Mutating a nanobody against a Spirosoma endophyticum Tat signal sequence

The target is the Tat (twin-arginine translocation) pathway signal sequence from Spirosoma endophyticum: MTEYNLNKLTRRKLINLAFTSAAFLAEVTQPAFKLELYYFEGHFIEVSYRKKKPVNEAVHWQICTVNHFPDSPDNTNYLTIYLTQITLPMGKMKN

The starting nanobody, numbered sequentially along its chain: QVQLVESGGGLVQAGGSLRLSCAASRRIDNLNFMAWFRQAPGKEREFVAKIVWDTGGTTYGDSVKGRFTISRDNAEYLVYLQMDSLKPEDTAVYYCAARSLYEIGGDYYVKDYWGQGTQVTVSS

Predicted complex (target, then binder):
Amino acid sequence: MTEYNLNKLTRRKLINLAFTSAAFLAEVTQPAFKLELYYFEGHFIEVSYRKKKPVNEAVHWQICTVNHFPDSPDNTNYLTIYLTQITLPMGKMKN
Amino acid sequence: QVQLVESGGGLVQAGGSLRLSCAASRRIDNLNFMAWFRQAPGKEREFVAKIVWDTGGTTYGDSVKGRFTISRDNAEYLVYLQMDSLKPEDTAVYYCAARSLYEIGGDYYVKDYWGQGTQVTVSS
Repeated sequence: MTEYNLNKLTRRKLINLAFTSAAFLAEVTQPAFKLELYYFEGHFIEVSYRKKKPVNEAVHWQICTVNHFPDSPDNTNYLTIYLTQITLPMGKMKN
Repeated sequence: QVQLVESGGGLVQAGGSLRLSCAASRRIDNLNFMAWFRQAPGKEREFVAKIVWDTGGTTYGDSVKGRFTISRDNAEYLVYLQMDSLKPEDTAVYYCAARSLYEIGGDYYVKDYWGQGTQVTVSS
């Protein structure tokens, strides 16, 4: 079903894909930690961050991980932390 | 430091149009994209539109596709949101945002900039 192979992208290209071409779906923000969830052509892309320090009106975040997984029933467990913010195209999220 | 200032909000009847503007107070180094988000009372912040700074490529939220158009003046760090065919559901505070992306020593960092928002109210 998924024709796009994100495993072939470098980390930089995956970050760029998330920020430039993928649809923003959800975020989880904690005082020192942030997750962002994006969607691109049958795939979820998750970017994690840790806070570096406050800078005036700009917030600095270091990218820690960039993960991806297919939009598949087998992967719904990775989405549970976003439940209040998304309705999945596959429709199988549990309460 | 950098401030984003939105303008152009107001009251408009359903079916009408508004154009929002967002200006940065100074140059934004390593600018990756500028974007619009909105938030209605009691709701989560919603993505509206994004423009990639170096290419001009655009992305839209599903609820606004075909009705809203993001554009830019890349020489001036200005971004616009043309809103047509407005509906009461578009009533919200609209926020301008910008994200810079840095690579330092093999690590990647983002800086996020937010405006204070401009109210858009669409009456039926």

All structures and binding effects here are computer predictions, not measurements.

The first mutant, K50Y+D107Y, has weaker predicted binding than the starting design, which remains the reference. In CDR2, K50 hydrogen-bonds to the backbone of target F19. Y50 instead lies against F19 and T20 and bonds to the backbone of T20, S21 and A22. In CDR3, Y107 rests on target Q62, which D107 only grazes. Binder R99, however, loses its contact with F19, which may outweigh these additions.

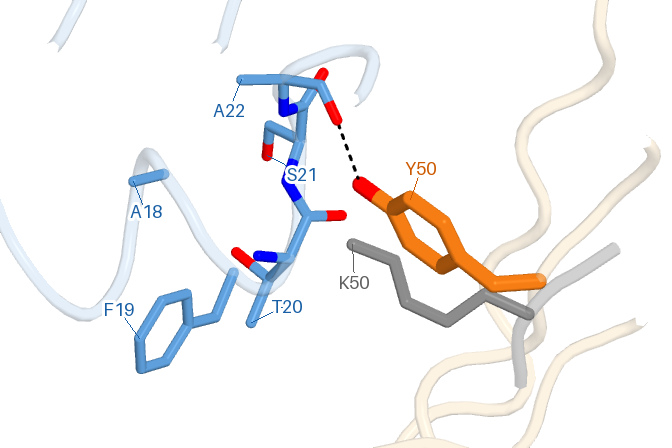
K50Y beside target A18 through A22, with the old side chain in gray, the new one in orange and target residues in blue. Each close-up shows one of several predicted models, with close polar atoms joined by dashes; the description keeps to bonds found in a majority of the models.

With R99I+Y108V, both in CDR3, predicted binding is far weaker, and no reliable pose emerges. In the reference, R99 touches target F19, forms a salt bridge with E36 and hydrogen-bonds to Y49, while Y108 covers target R12, I15 and I63. Isoleucine cannot make those polar interactions and valine has less reach, so either loss could matter.

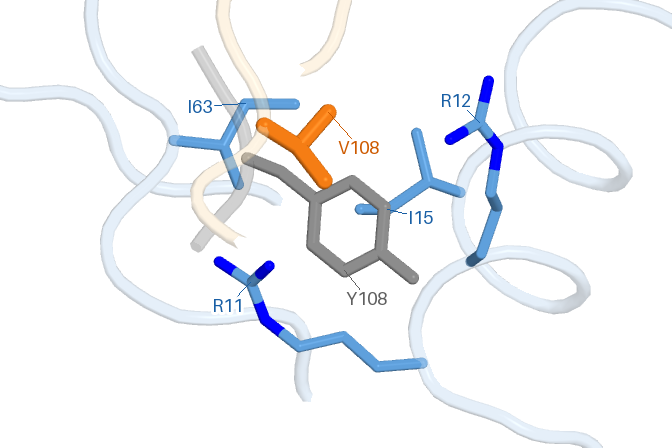
Y108V with target R11, R12, I15 and I63.

Y108D+D112S weakens predicted binding. D108 forms salt bridges with target R11 and R12, stays against I15 and I63, and keeps the backbone hydrogen bond to I63. Further along CDR3, S112 makes no lasting contact, whereas D112 pairs with target K34. Losing that pair, or placing a charge beside two isoleucines, may cost more than the new salt bridges return.

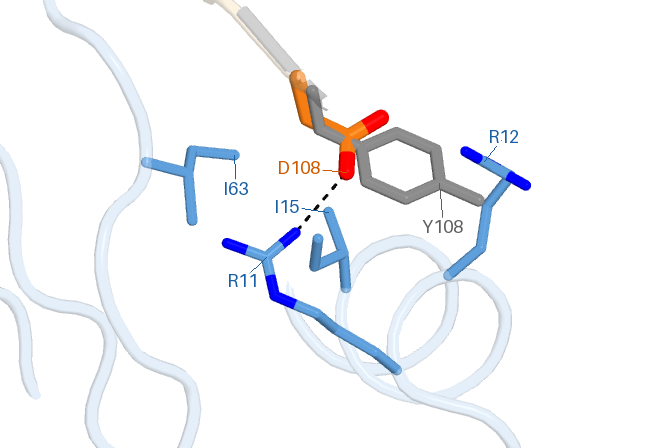
Y108D with target R11, R12, I15 and I63.

F33Y+Y108F gives stronger predicted binding and becomes the reference. In CDR1, Y33 sits against target F19 just as F33 does. F108 keeps the tyrosine's contacts with target R12, I15 and I63 and also touches R11. In effect, one ring gains a hydroxyl and another loses one, and the nearly unchanged contacts do not reveal which helps.

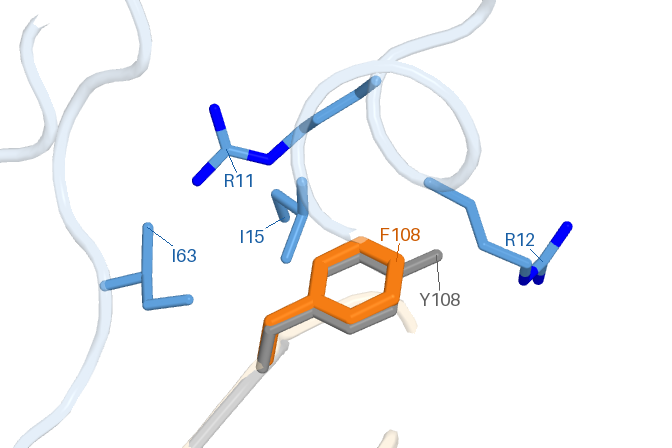
Y108F with target R11, R12, I15 and I63.

For E103D+V110F in CDR3, predicted binding is much weaker, with no dependable model of the complex. In the reference, E103 forms a salt bridge with target R12, and V110 nestles among target F19, Y49 and W61 while bonding to the W61 backbone. Phenylalanine may be too large for that space, and the shorter aspartate may reach R12 less well.

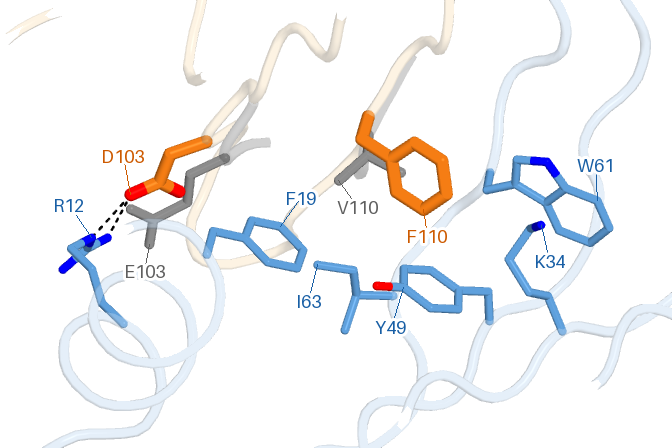
V110F and E103D with target R12, F19, K34, Y49, W61 and I63.

K50I+E103H is predicted to bind more weakly. Isoleucine has no side-chain donor to replace the lysine's hydrogen bond to the target F19 backbone, and it only brushes that residue. H103 hydrogen-bonds to target R12 where the glutamate makes a salt bridge. Binder D107 gains a bond to target Q62, apparently too little to make up for these changes.

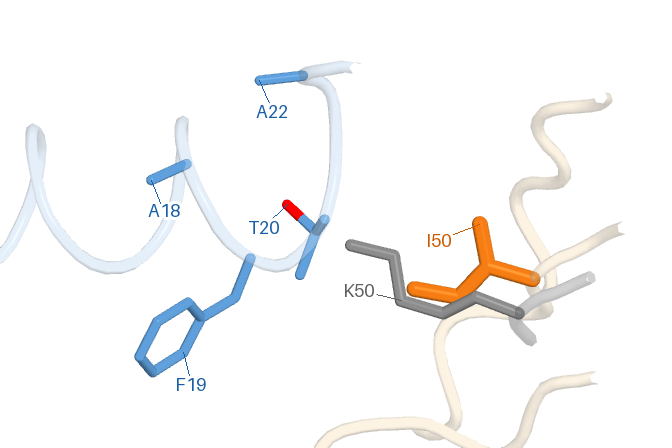
K50I with target A18, F19, T20 and A22.

W53I+K111D strengthens predicted binding, and both mutations carry forward in the new reference. Position 53 in CDR2 has no persistent target contact with either side chain. In CDR3, K111 simply leans on target H60, whereas D111 hydrogen-bonds to N56 and H60 and touches A58. Binder Y102 also gains packing and a hydrogen bond with H60, and binder R99 settles against target Y49. The carboxylate probably suits this polar loop, though an indirect effect of I53 cannot be excluded.

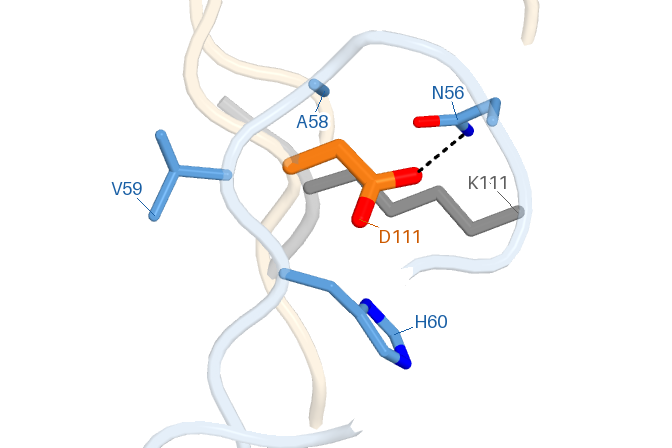
K111D with target N56, A58, V59 and H60.

Y33F+F108Y restores the two original rings, and predicted binding is weaker. Both positions keep the same target partners, including R11 for Y108, while binder R99 loses its packing against target Y49. The result supports Y33 and F108 as a pair, although the direct contacts offer no explanation.

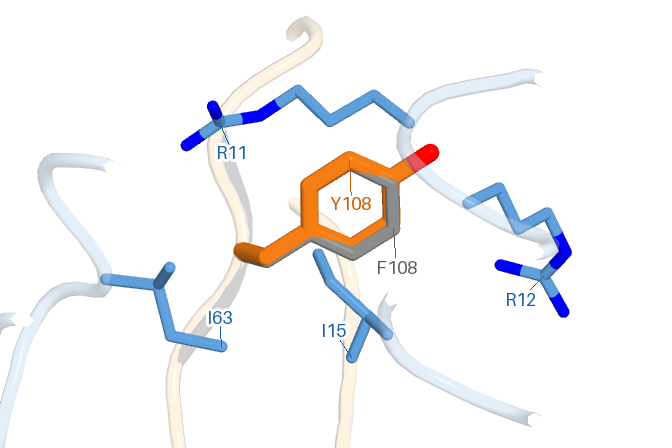
F108Y with target R11, R12, I15 and I63.

F108N+Y109N leaves predicted binding about the same, so the reference stays. N108 gives up target R11 and R12 but retains I15 and I63, including the backbone bond. Its CDR3 neighbor N109 still touches target H60 and Q62 and adds a hydrogen bond to H60. Binder D107 engages Q62, while binder D111 loses its bond to H60 and Y102 its packing there. Gains and losses seem to balance, suggesting that neither ring is indispensable.

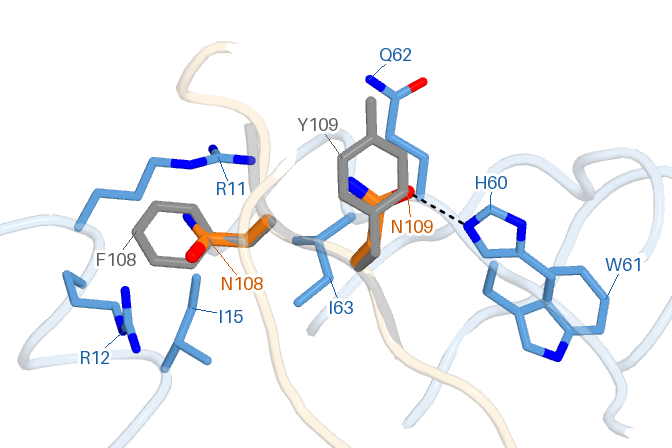
F108N and Y109N with target R11, R12, I15, H60, W61, Q62 and I63.

With R99Y+D111N, predicted binding weakens. Y99 touches and hydrogen-bonds to target E36, but the salt bridge and the contacts with target F19 and Y49 disappear. N111 keeps target A58 and H60 but drops the bond to N56. Binder Y102 also leaves H60, and binder V110 shifts from target W61 toward I63. Both mutations remove a charge, and either could unsettle CDR3.

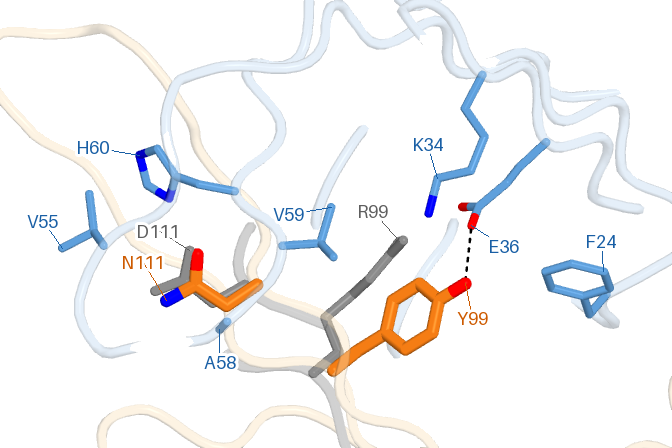
R99Y and D111N with target F24, K34, E36, V55, A58, V59 and H60.

L101W+V110N makes little difference to predicted binding and is not kept. In CDR3, W101 adds target N16 to the leucine's contacts with I15 and F19. N110 stays against target F19 and W61, keeps the W61 backbone bond, and gains hydrogen bonds with Y49 and H60. A few contacts lapse elsewhere, including that of binder N32 with F19. Asparagine is close to valine in size, so position 110 may tolerate polarity more readily than bulk.

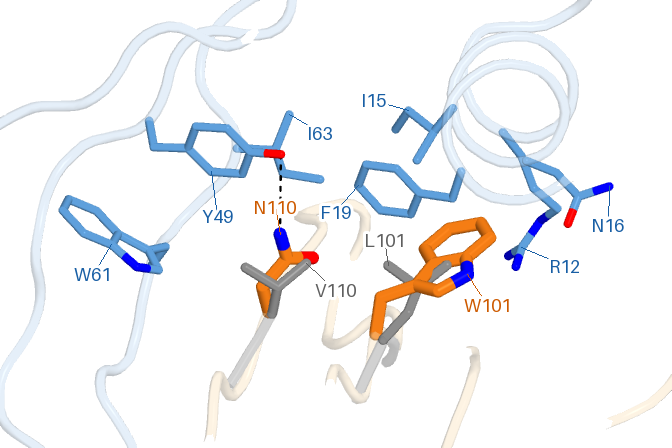
V110N and L101W with target R12, I15, N16, F19, Y49, W61 and I63.

Y33V+R99H makes predicted binding far weaker. V33 touches target T20 instead of F19. H99 still meets F19 but loses target E36 and Y49, as might be expected of a shorter, mostly neutral side chain. Binder N32 also parts from F19, and binder V110 from target W61. Shortening both side chains appears to loosen the cluster around F19.

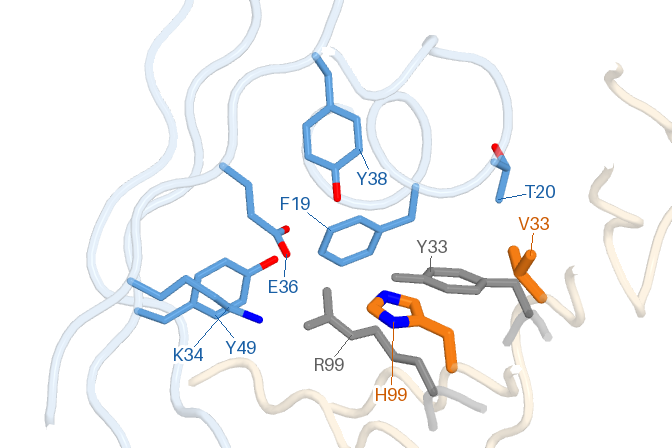
R99H and Y33V with target F19, T20, K34, E36, Y38 and Y49.

For Y33M+V52I, predicted binding is again much weaker. M33 hardly reaches target F19, while I52 in CDR2 rests on target T20 as the valine does. Binder N32 loses F19, and binder R99 no longer lies against target Y49. A flexible methionine is probably a poor substitute for a ring facing F19, though the extra bulk at 52 may contribute.

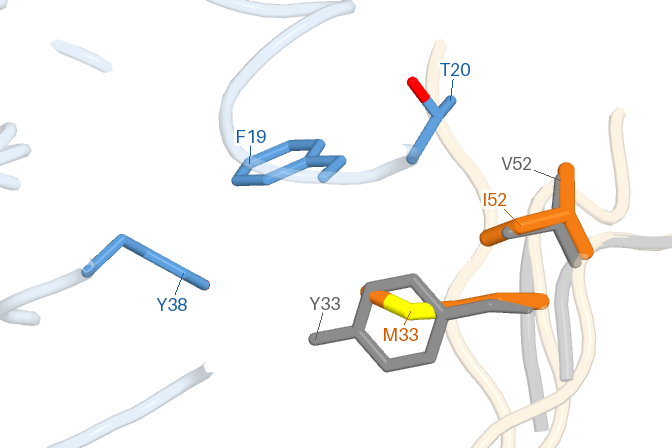
V52I and Y33M with target F19, T20 and Y38.

Y33F+D111Y is predicted to bind more weakly than the reference. F33 keeps the contact with target F19. Y111 lies against target A58 and V59 but makes neither of the aspartate's hydrogen bonds to N56 and H60. Binder N32, R99 and L101 each lose some packing as well. The missing bonds are a plausible cause, but the hydroxyl at 33 is removed too.

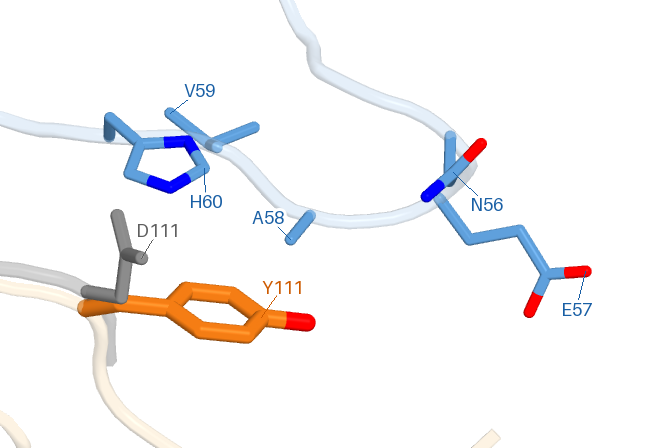
D111Y with target N56, E57, A58, V59 and H60.

With N32E+L101F, predicted binding is stronger, and this mutant becomes the reference. E32 in CDR1 touches target F19 as the asparagine does. F101 keeps target I15 and F19 and extends to I63, while binder Y102 loses its packing on target H60. The ring may fill the hydrophobic patch between the target's helix and strand better than leucine, but its effect is not separated from that of E32.

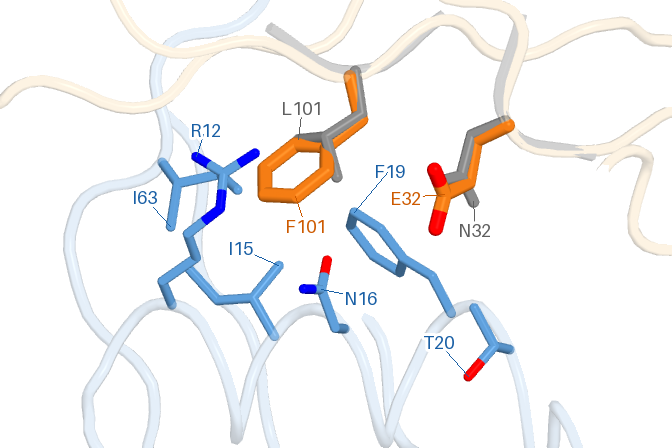
L101F and N32E with target R12, I15, N16, F19, T20 and I63.

G105D+Y109F leaves predicted binding essentially unchanged, and the reference stands. Position 105 in CDR3 makes no regular target contact as either glycine or aspartate. F109 lies on target H60 and Q62 just as the tyrosine does, so the hydroxyl seems to add little.

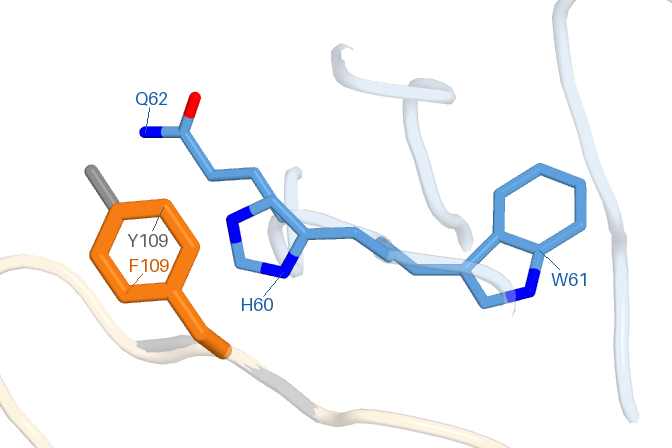
Y109F with target H60, W61 and Q62.

Y33Q+Y109I yields weaker predicted binding. Q33 only skims target F19, and I109 keeps target Q62 but loses H60. Binder R99 also loses F19, binder F37 leaves target F24, and binder K50 drops a bond to the target A22 backbone. New contacts from binder D107 and V110 evidently do not compensate. The result fits a preference for a ring at 33, though the lost H60 contact may matter too.

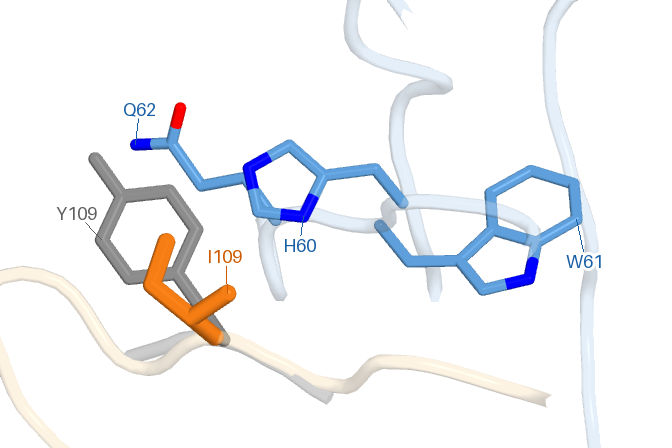
Y109I with target H60, W61 and Q62.

The best design overall carries N32E+F33Y+W53I+L101F+Y108F+K111D. Its predicted binding is far stronger than that of the starting nanobody, and its interface is modelled with confidence.

Final sequence: QVQLVESGGGLVQAGGSLRLSCAASRRIDNLEYMAWFRQAPGKEREFVAKIVIDTGGTTYGDSVKGRFTISRDNAEYLVYLQMDSLKPEDTAVYYCAARSFYEIGGDFYVDDYWGQGTQVTVSS

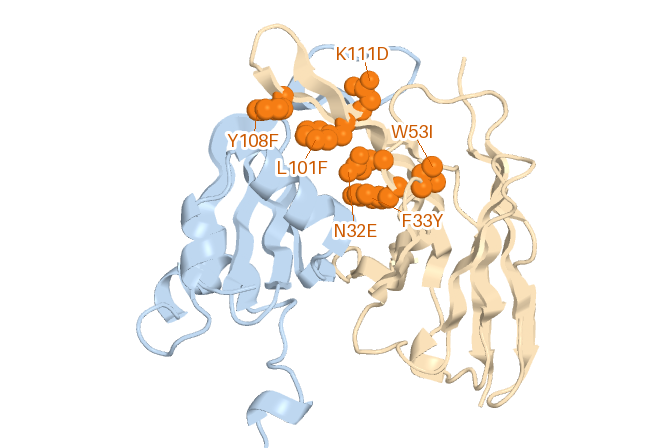
The whole final complex, with the target in pale blue, the binder in pale orange and side chains that differ from the start as orange spheres.

The predictions favor a binder that surrounds target F19 and lays CDR3 along the strand containing W61 and I63, with backbone hydrogen bonds from binder positions 110 and 108. Because every mutant changes two residues, individual preferences remain inferences. Around F19, they point to tyrosine at binder position 33, a large hydrophobic residue such as phenylalanine at 101, and a compact one such as valine or asparagine at 110. Phenylalanine at 108 suits target I15 and I63, although asparagine is tolerated there alongside N109. Position 109 does best with side chains that keep touching both target H60 and Q62.

The favored polar contacts are binder R99 with target E36 and Y49, binder K50 with the backbone near target F19, and binder D111 with target H60. Binder E103 and D112 add salt bridges to target R12 and K34. In the framework, the untested F37, F47 and R45 meet target F24 and E27. The predictions argue against replacing R99 or K50, removing the ring at 33, putting a bulky ring at 110, or giving up the acids at 103, 111 and 112.